# Redesigning a nanobody against a DUF6438 domain-containing protein

The target is a DUF6438 domain-containing protein: MSGLIEKADIREITLERTMSYGRFPVYKIIFRNDGTAIYEGKDNVEKIGRYIGEIDKNDFNWLVELINKLNFLDLDDNYSLNESESASVITTVEYDGKRKRVANHAEAGPMELWTIEKVIDGIIFDIYWENEDEVGAE

The starting nanobody, numbered sequentially along its chain, is: QVQLVESGGGLVQAGGSLRLSCAASGFTISFYNMYWYRQAPGKEREWVAAISWRRGRTEYADSVKGRFTISRDNAKNTVYLQMNSLKPEDTAVYYCYVNDYGAYWGQGTQVTVSA

Folding the sequences together gives this model.
Amino acid sequence: MSGLIEKADIREITLERTMSYGRFPVYKIIFRNDGTAIYEGKDNVEKIGRYIGEIDKNDFNWLVELINKLNFLDLDDNYSLNESESASVITTVEYDGKRKRVANHAEAGPMELWTIEKVIDGIIFDIYWENEDEVGAE
Amino acid sequence: QVQLVESGGGLVQAGGSLRLSCAASGFTISFYNMYWYRQAPGKEREWVAAISWRRGRTEYADSVKGRFTISRDNAKNTVYLQMNSLKPEDTAVYYCYVNDYGAYWGQGTQVTVSA
Repeated sequence: MSGLIEKADIREITLERTMSYGRFPVYKIIFRNDGTAIYEGKDNVEKIGRYIGEIDKNDFNWLVELINKLNFLDLDDNYSLNESESASVITTVEYDGKRKRVANHAEAGPMELWTIEKVIDGIIFDIYWENEDEVGAE
Repeated sequence: QVQLVESGGGLVQAGGSLRLSCAASGFTISFYNMYWYRQAPGKEREWVAAISWRRGRTEYADSVKGRFTISRDNAKNTVYLQMNSLKPEDTAVYYCYVNDYGAYWGQGTQVTVSA
């Protein structure tokens, strides 16, 4: 019975801001329940390349609780305005062998989705990031 | 329409202080990480300071740490950069920056620090 929303039920949370026309940030962030955090900056971001960090367990658990309370798993798979030049944000949650992927184009999605996106961006800021090349050079 | 407007730049002697303001419109800064960058003549734009929306945590480039302070006033929708102990090397155009579904830069404010 998974309806009680347990923290251990969510193994990975991913947010990706994808390429569009213009000056939009392009990056991907992955948080895993084992504390792993992976950031890949591609364009219009301060950090270009791949970085490894650790997400605080309390932050991961808080994000999981938020995802459950805001009913992310019940959102539509796609939210779109008919605007070809706007950015997309794709949020994916992996849990119990299942995958929920929600695409938010041009910020068309509901406030619940916007809230989750903002919280993820806030958590990214709180992580100490190390360039993967430097870590792997050990 | 998202806009960021910097103000408070000017000419100041080395050792002096300035306070920059960045007034935001078209969105509320309450849920956005906010940033200051600067660009000196002939150089690439470089990050100076950042402040998170979630915990108000601040981060600074090594070259300004201990001298500059970023802050935010969500009620006024404004971000500040207090610059103390200014050096000629701080001479640059200073830009306010935010990203979300776009990357938005202010027009910049000139800071000139005379020896």

All structures and binding effects described here are computed rather than measured.

## Round 1: D100W, Y101M and G102A

In the binder's CDR3, Asp100 forms salt bridges with target Arg17 and Lys118, Tyr101 hydrogen-bonds to target Asn104 and Glu117, and Gly102 grazes target Phe24. If the binder takes on D100W, Y101M and G102A, its engagement will likely be severely impaired.

No reliable pose emerges, and the starting design stays. Losing those polar links may contribute, but no single replacement can be blamed.

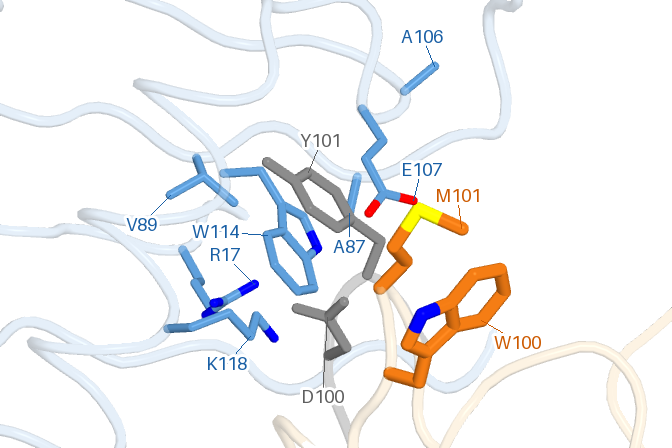
Y101M and D100W overlaid on the earlier pose near target Arg17, Glu107 and Lys118, with old side chains gray, new ones orange and target residues blue. Only one of the repeated predictions is pictured each time, with dashes for its possible hydrogen bonds; the text follows the consensus of the predictions, so the two can differ.

## Round 2: S52G and G102A

Ser52 in CDR2 rests against target Phe125, while Gly102 scarcely reaches target Phe24. Adding S52G and G102A should make binding much tighter.

Ala102 now packs against Phe24, and Gly52 has little contact with Phe125. The added methyl group may fill a hydrophobic gap, or glycine may ease crowding. Both replacements are carried forward.

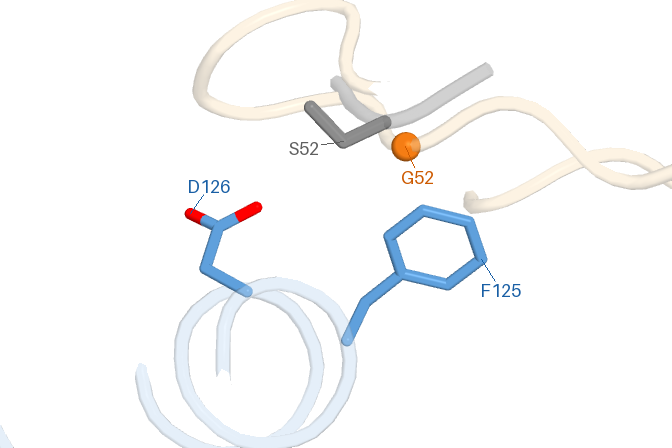
S52G beside target Phe125 and Asp126.

## Round 3: Y35K

Tyr35 in CDR1 lies against target Glu46. Versus the best design so far, the Y35K variant is probably about as good a binder.

Lys35 adds a salt bridge to Glu46, but the cost of stripping water from both charges may cancel the gain. Tyr35 stays.

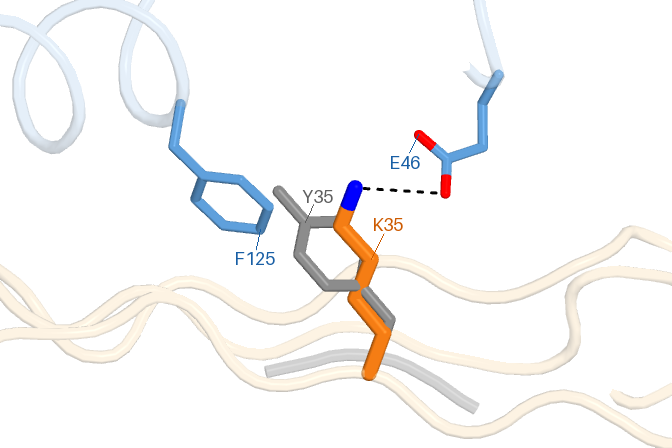
Y35K beside target Glu46 and Phe125.

## Round 4: Y32N, R54V and N99Q

Binder Tyr32 touches target Lys118, binder Arg54 pairs with target Asp59 and Asp126, and binder Asn99 meets target Pro25. Together, Y32N, R54V and N99Q are predicted to strengthen binding.

Asn32 hydrogen-bonds to Lys118, Val54 packs against target Trp62 and Gly122, and Gln99 still meets Pro25. The new hydrogen bond and nonpolar packing may outweigh the lost salt bridges, including that of binder Asp100 to target Arg17. All three replacements are kept.

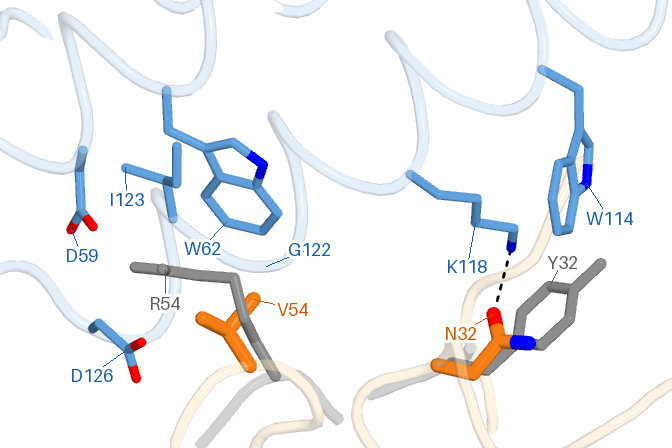
R54V and Y32N near target Asp59, Trp62, Lys118 and Asp126.

## Round 5: Y35F and Y101S

Binder Tyr35 contacts target Glu46 and Phe125, and binder Tyr101 covers target Val89, Ala106 and Glu107. With Y35F and Y101S, engagement likely fades.

Phe35 makes no lasting contact, and Ser101 reaches only Glu107, to which it hydrogen-bonds. Reduced packing at either site could explain the decline. Both tyrosines stay.

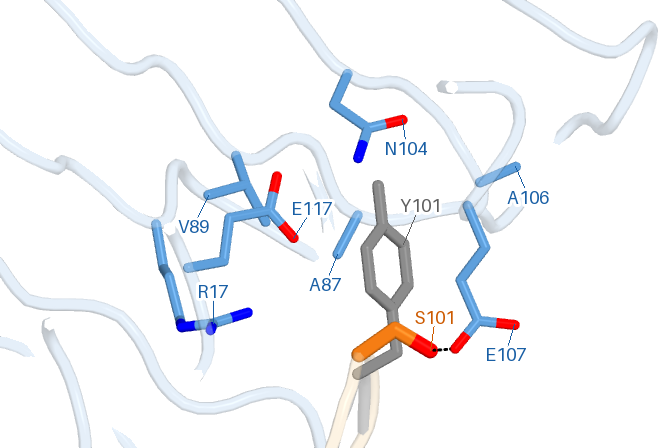
Y101S near target Val89, Ala106 and Glu107.

## Round 6: F31R

Phe31 in CDR1 leans on Trp114 in a target helix. If the binder takes on F31R, its engagement will likely be impaired.

Arg31 merely brushes target Thr115 and Lys118, suggesting that the aromatic contact matters. Phe31 is retained.

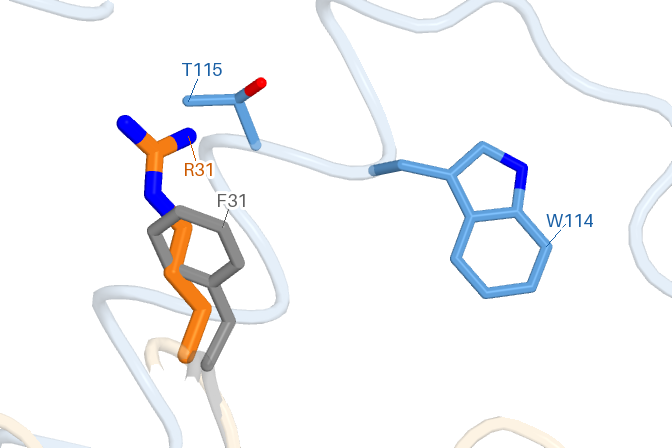
F31R beside target Trp114 and Thr115.

## Round 7: A103I

Ala103 in CDR3 touches Arg23 in a target loop, and their backbones share a hydrogen bond. The predicted verdict on A103I is that it stabilizes binding.

Ile103 preserves both interactions and also reaches target Asn44, plausibly filling space that alanine leaves empty. It joins the best design so far.

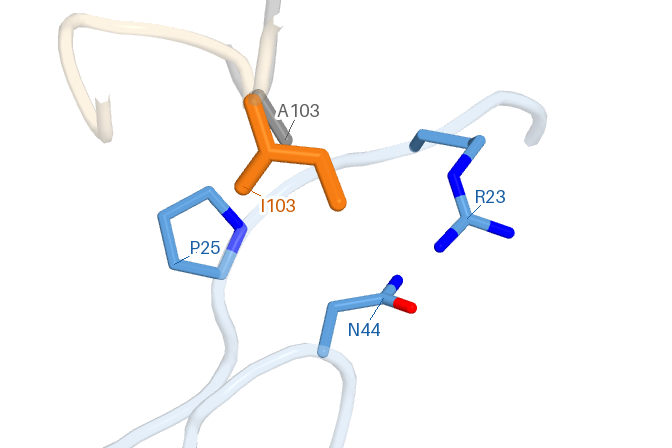
A103I near target Arg23, Pro25 and Asn44.

## Round 8: A50I, A102E and I103Y

Binder Ala50 contacts target Phe125, Ala102 contacts target Phe24, and Ile103 spans target Arg23 and Asn44. Adding A50I, A102E and I103Y should make binding much weaker.

Ile50 still meets Phe125 and Glu102 gains a salt bridge to Arg23, but Tyr103 loses the backbone hydrogen bond. Binder Asn33 and Arg57 also lose hydrogen bonds, so the added bulk may displace the binder. None is kept.

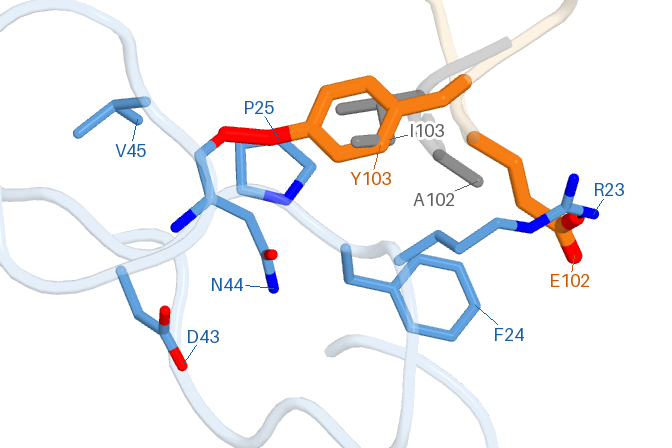
I103Y and A102E near target Arg23, Phe24 and Asn44.

## Round 9: N33V, E59Y and I103H

Binder Asn33 and Ile103 hydrogen-bond to the target backbone at Asp121 and Arg23 respectively, while binder Glu59 skims target Phe125 and Tyr128. Versus the best design so far, the variant with N33V, E59Y and I103H is probably much the weaker binder.

Val33 and Tyr59 contact Phe125, and His103 bonds to the backbone of target Asn44. These contacts apparently cannot make up for losing both original hydrogen bonds, and the variant is dropped.

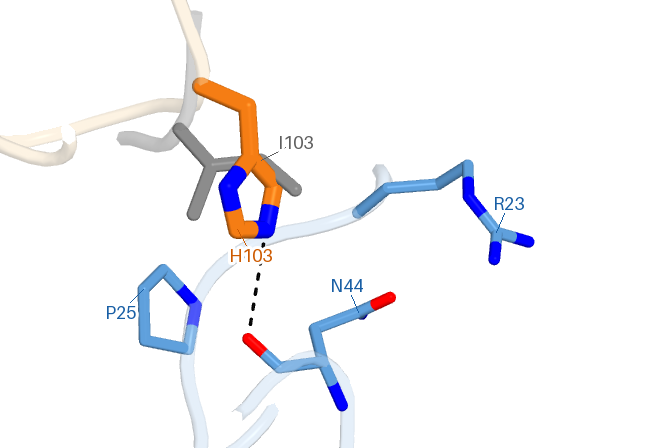
I103H near target Arg23, Pro25 and Asn44.

## Round 10: I103Y

Binder Ile103 holds the backbone of target Arg23 and packs against that residue and target Asn44. On its own, I103Y is predicted to weaken binding greatly.

Tyr103 still touches Arg23 but loses the backbone bond and the Asn44 contact. The ring seems too bulky here, which could also account for much of round 8. Isoleucine stays.

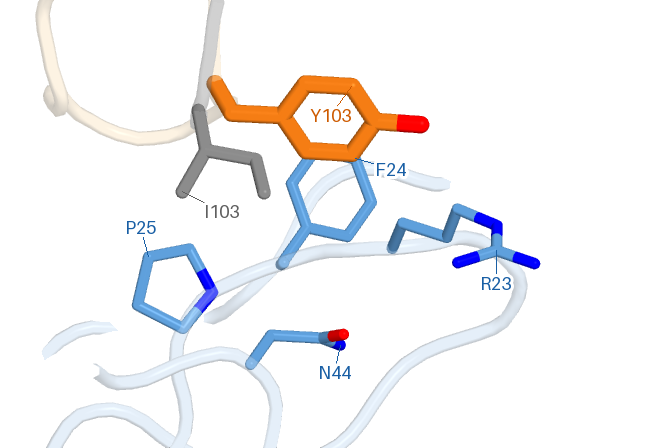
I103Y near target Arg23, Phe24, Pro25 and Asn44.

## Round 11: F31E

Binder Phe31 now rests on target Trp114 and Lys118. The F31E variant's engagement likely diminishes.

Glu31 touches Trp114 but forms no salt bridge with Lys118. Since both charges fare poorly, this site appears to prefer a hydrophobic ring, and Phe31 remains.

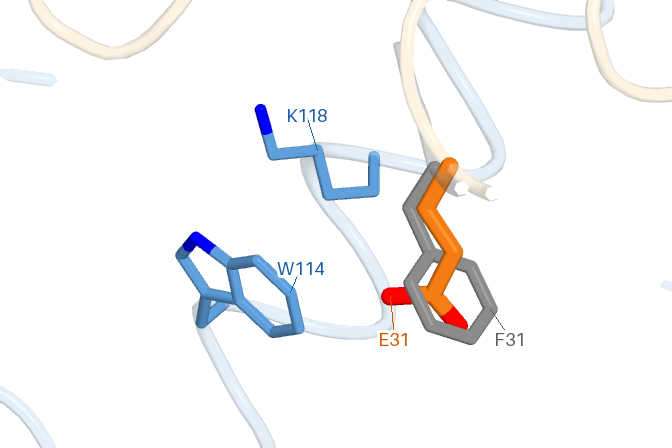
F31E beside target Trp114 and Lys118.

## Round 12: Y101R

Binder Tyr101 now sits among target Phe24, Ala87, Ala106 and Glu107, hydrogen-bonding to both alanine backbones. If the binder takes on Y101R, its engagement will likely suffer.

Arg101 retains only the Glu107 contact, without a salt bridge. Tyrosine, which stays, probably suits these loops by combining a flat ring with hydrogen bonding.

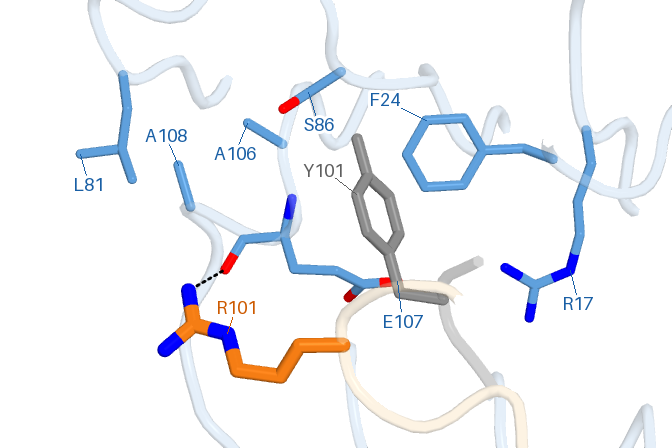
Y101R near target Phe24, Ala106 and Glu107.

## Round 13: V54S and R57Q

In CDR2, Val54 contacts target Trp62 and Gly122, while Arg57 lies along target Asp126 and Tyr128, bonding to the Asp126 backbone. The predicted verdict on V54S with R57Q is that they strongly destabilize binding.

Ser54 keeps Trp62 and hydrogen-bonds to Asp126, but Gln57 hardly reaches the target. Lost packing at either position may be responsible, and neither replacement is adopted.

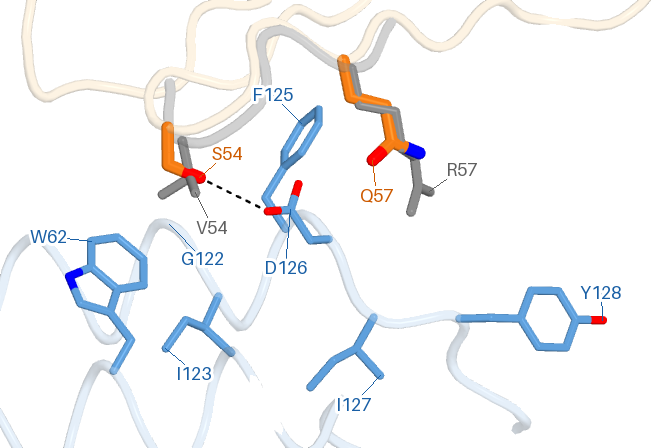
V54S and R57Q near target Trp62, Gly122, Asp126 and Tyr128.

## Round 14: Q99D and I103E

Binder Gln99 touches target Pro25 and hydrogen-bonds to target Tyr27, while Ile103 engages target Arg23 and Asn44. Adding Q99D and I103E should make binding far weaker.

Both new residues make only glancing contacts, despite nearby target Lys118 and Arg23. Their carboxylates may favor water over this surface, and both are discarded.

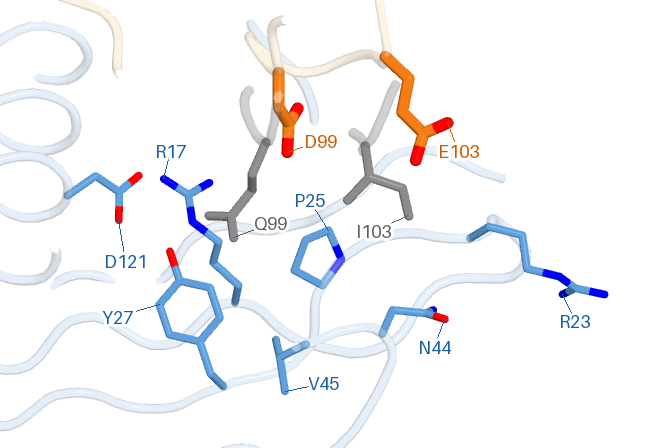
Q99D and I103E near target Arg23, Pro25, Tyr27 and Asn44.

## Round 15: R55A, Y97F and A102R

Binder Arg55 forms salt bridges with target Asp59 and Asp126, Tyr97 grazes target Asn44 and Glu46, and Ala102 meets target Phe24. Versus the best design so far, the variant with R55A, Y97F and A102R is probably a far weaker binder.

Ala55 offers only a backbone hydrogen bond to Asp126, Phe97 has no stable contact, and Arg102 largely leaves Phe24. Lost charge pairing and crowding are both plausible causes. None is carried forward.

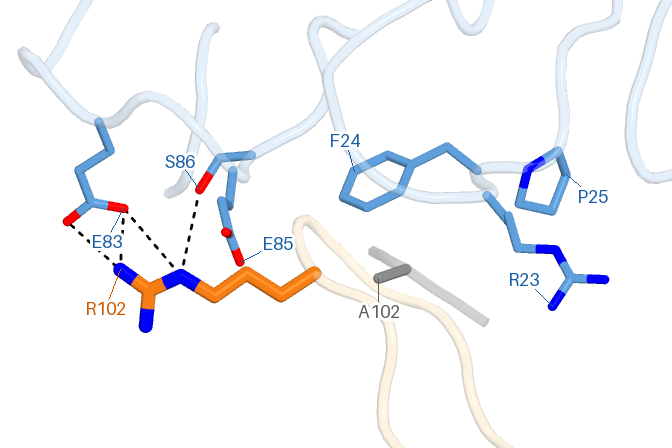
A102R near target Arg23, Phe24 and Glu85.

## Round 16: I103K

Binder Ile103 packs against target Arg23 and Asn44 while bonding to the Arg23 backbone. I103K is predicted to weaken binding.

Lys103 keeps the backbone bond and adds a hydrogen bond to Asn44, but stops packing against Arg23, perhaps because like charges repel. Ile103 stays.

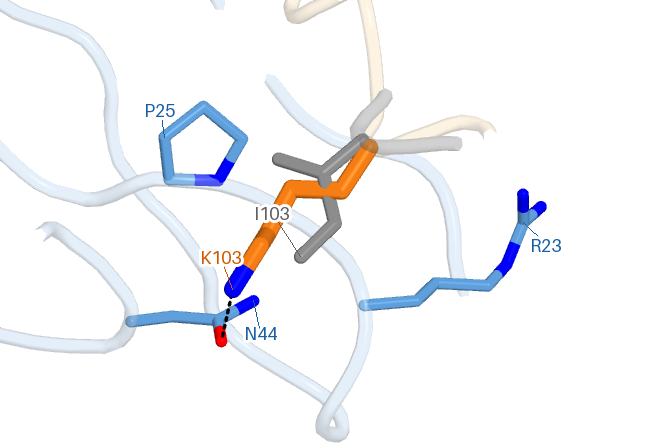
I103K near target Arg23, Pro25 and Asn44.

## The design with Y32N, S52G, R54V, N99Q, G102A and A103I

The best design overall, predicted to bind much more strongly than the start, is: QVQLVESGGGLVQAGGSLRLSCAASGFTISFNNMYWYRQAPGKEREWVAAIGWVRGRTEYADSVKGRFTISRDNAKNTVYLQMNSLKPEDTAVYYCYVQDYAIYWGQGTQVTVSA

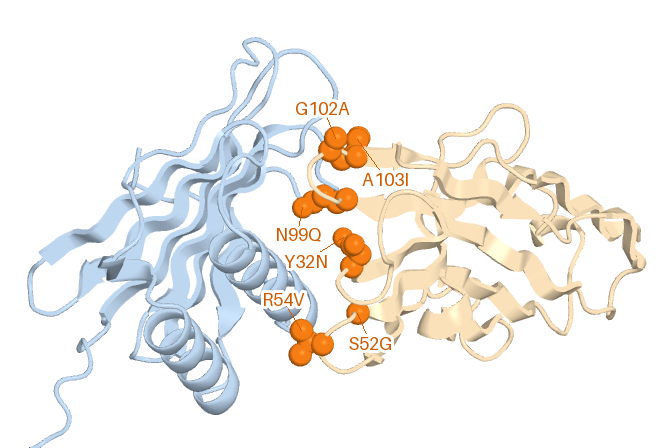
The final complex, with the target pale blue, the binder pale orange and side chains that differ from the start as orange spheres.

Along the target's helical surface, the predictions favor an aromatic residue at binder position 31 against target Trp114, and binder Trp53 over target Lys118 to Gly122. Binder Asn33, Tyr35 and Ala50 surround target Phe125, while binder Asn32 and Asp100 supply polar partners for Lys118. Nonpolar Val54 and the arginines at 55 and 57 complete the binder's fit around target Trp62, Asp59 and Asp126, although those three are tested only in combinations and Trp53 is never varied.

Against the target's loops, the predictions favor a CDR3 with neutral Gln99, aromatic Tyr101, small Ala102 and branched, nonpolar Ile103, its backbone bonded to target Arg23. They disfavor charge at binder position 31, arginine at 101, and tyrosine or lysine at 103. Overall, they favor close packing and intact backbone hydrogen bonds over extra salt bridges.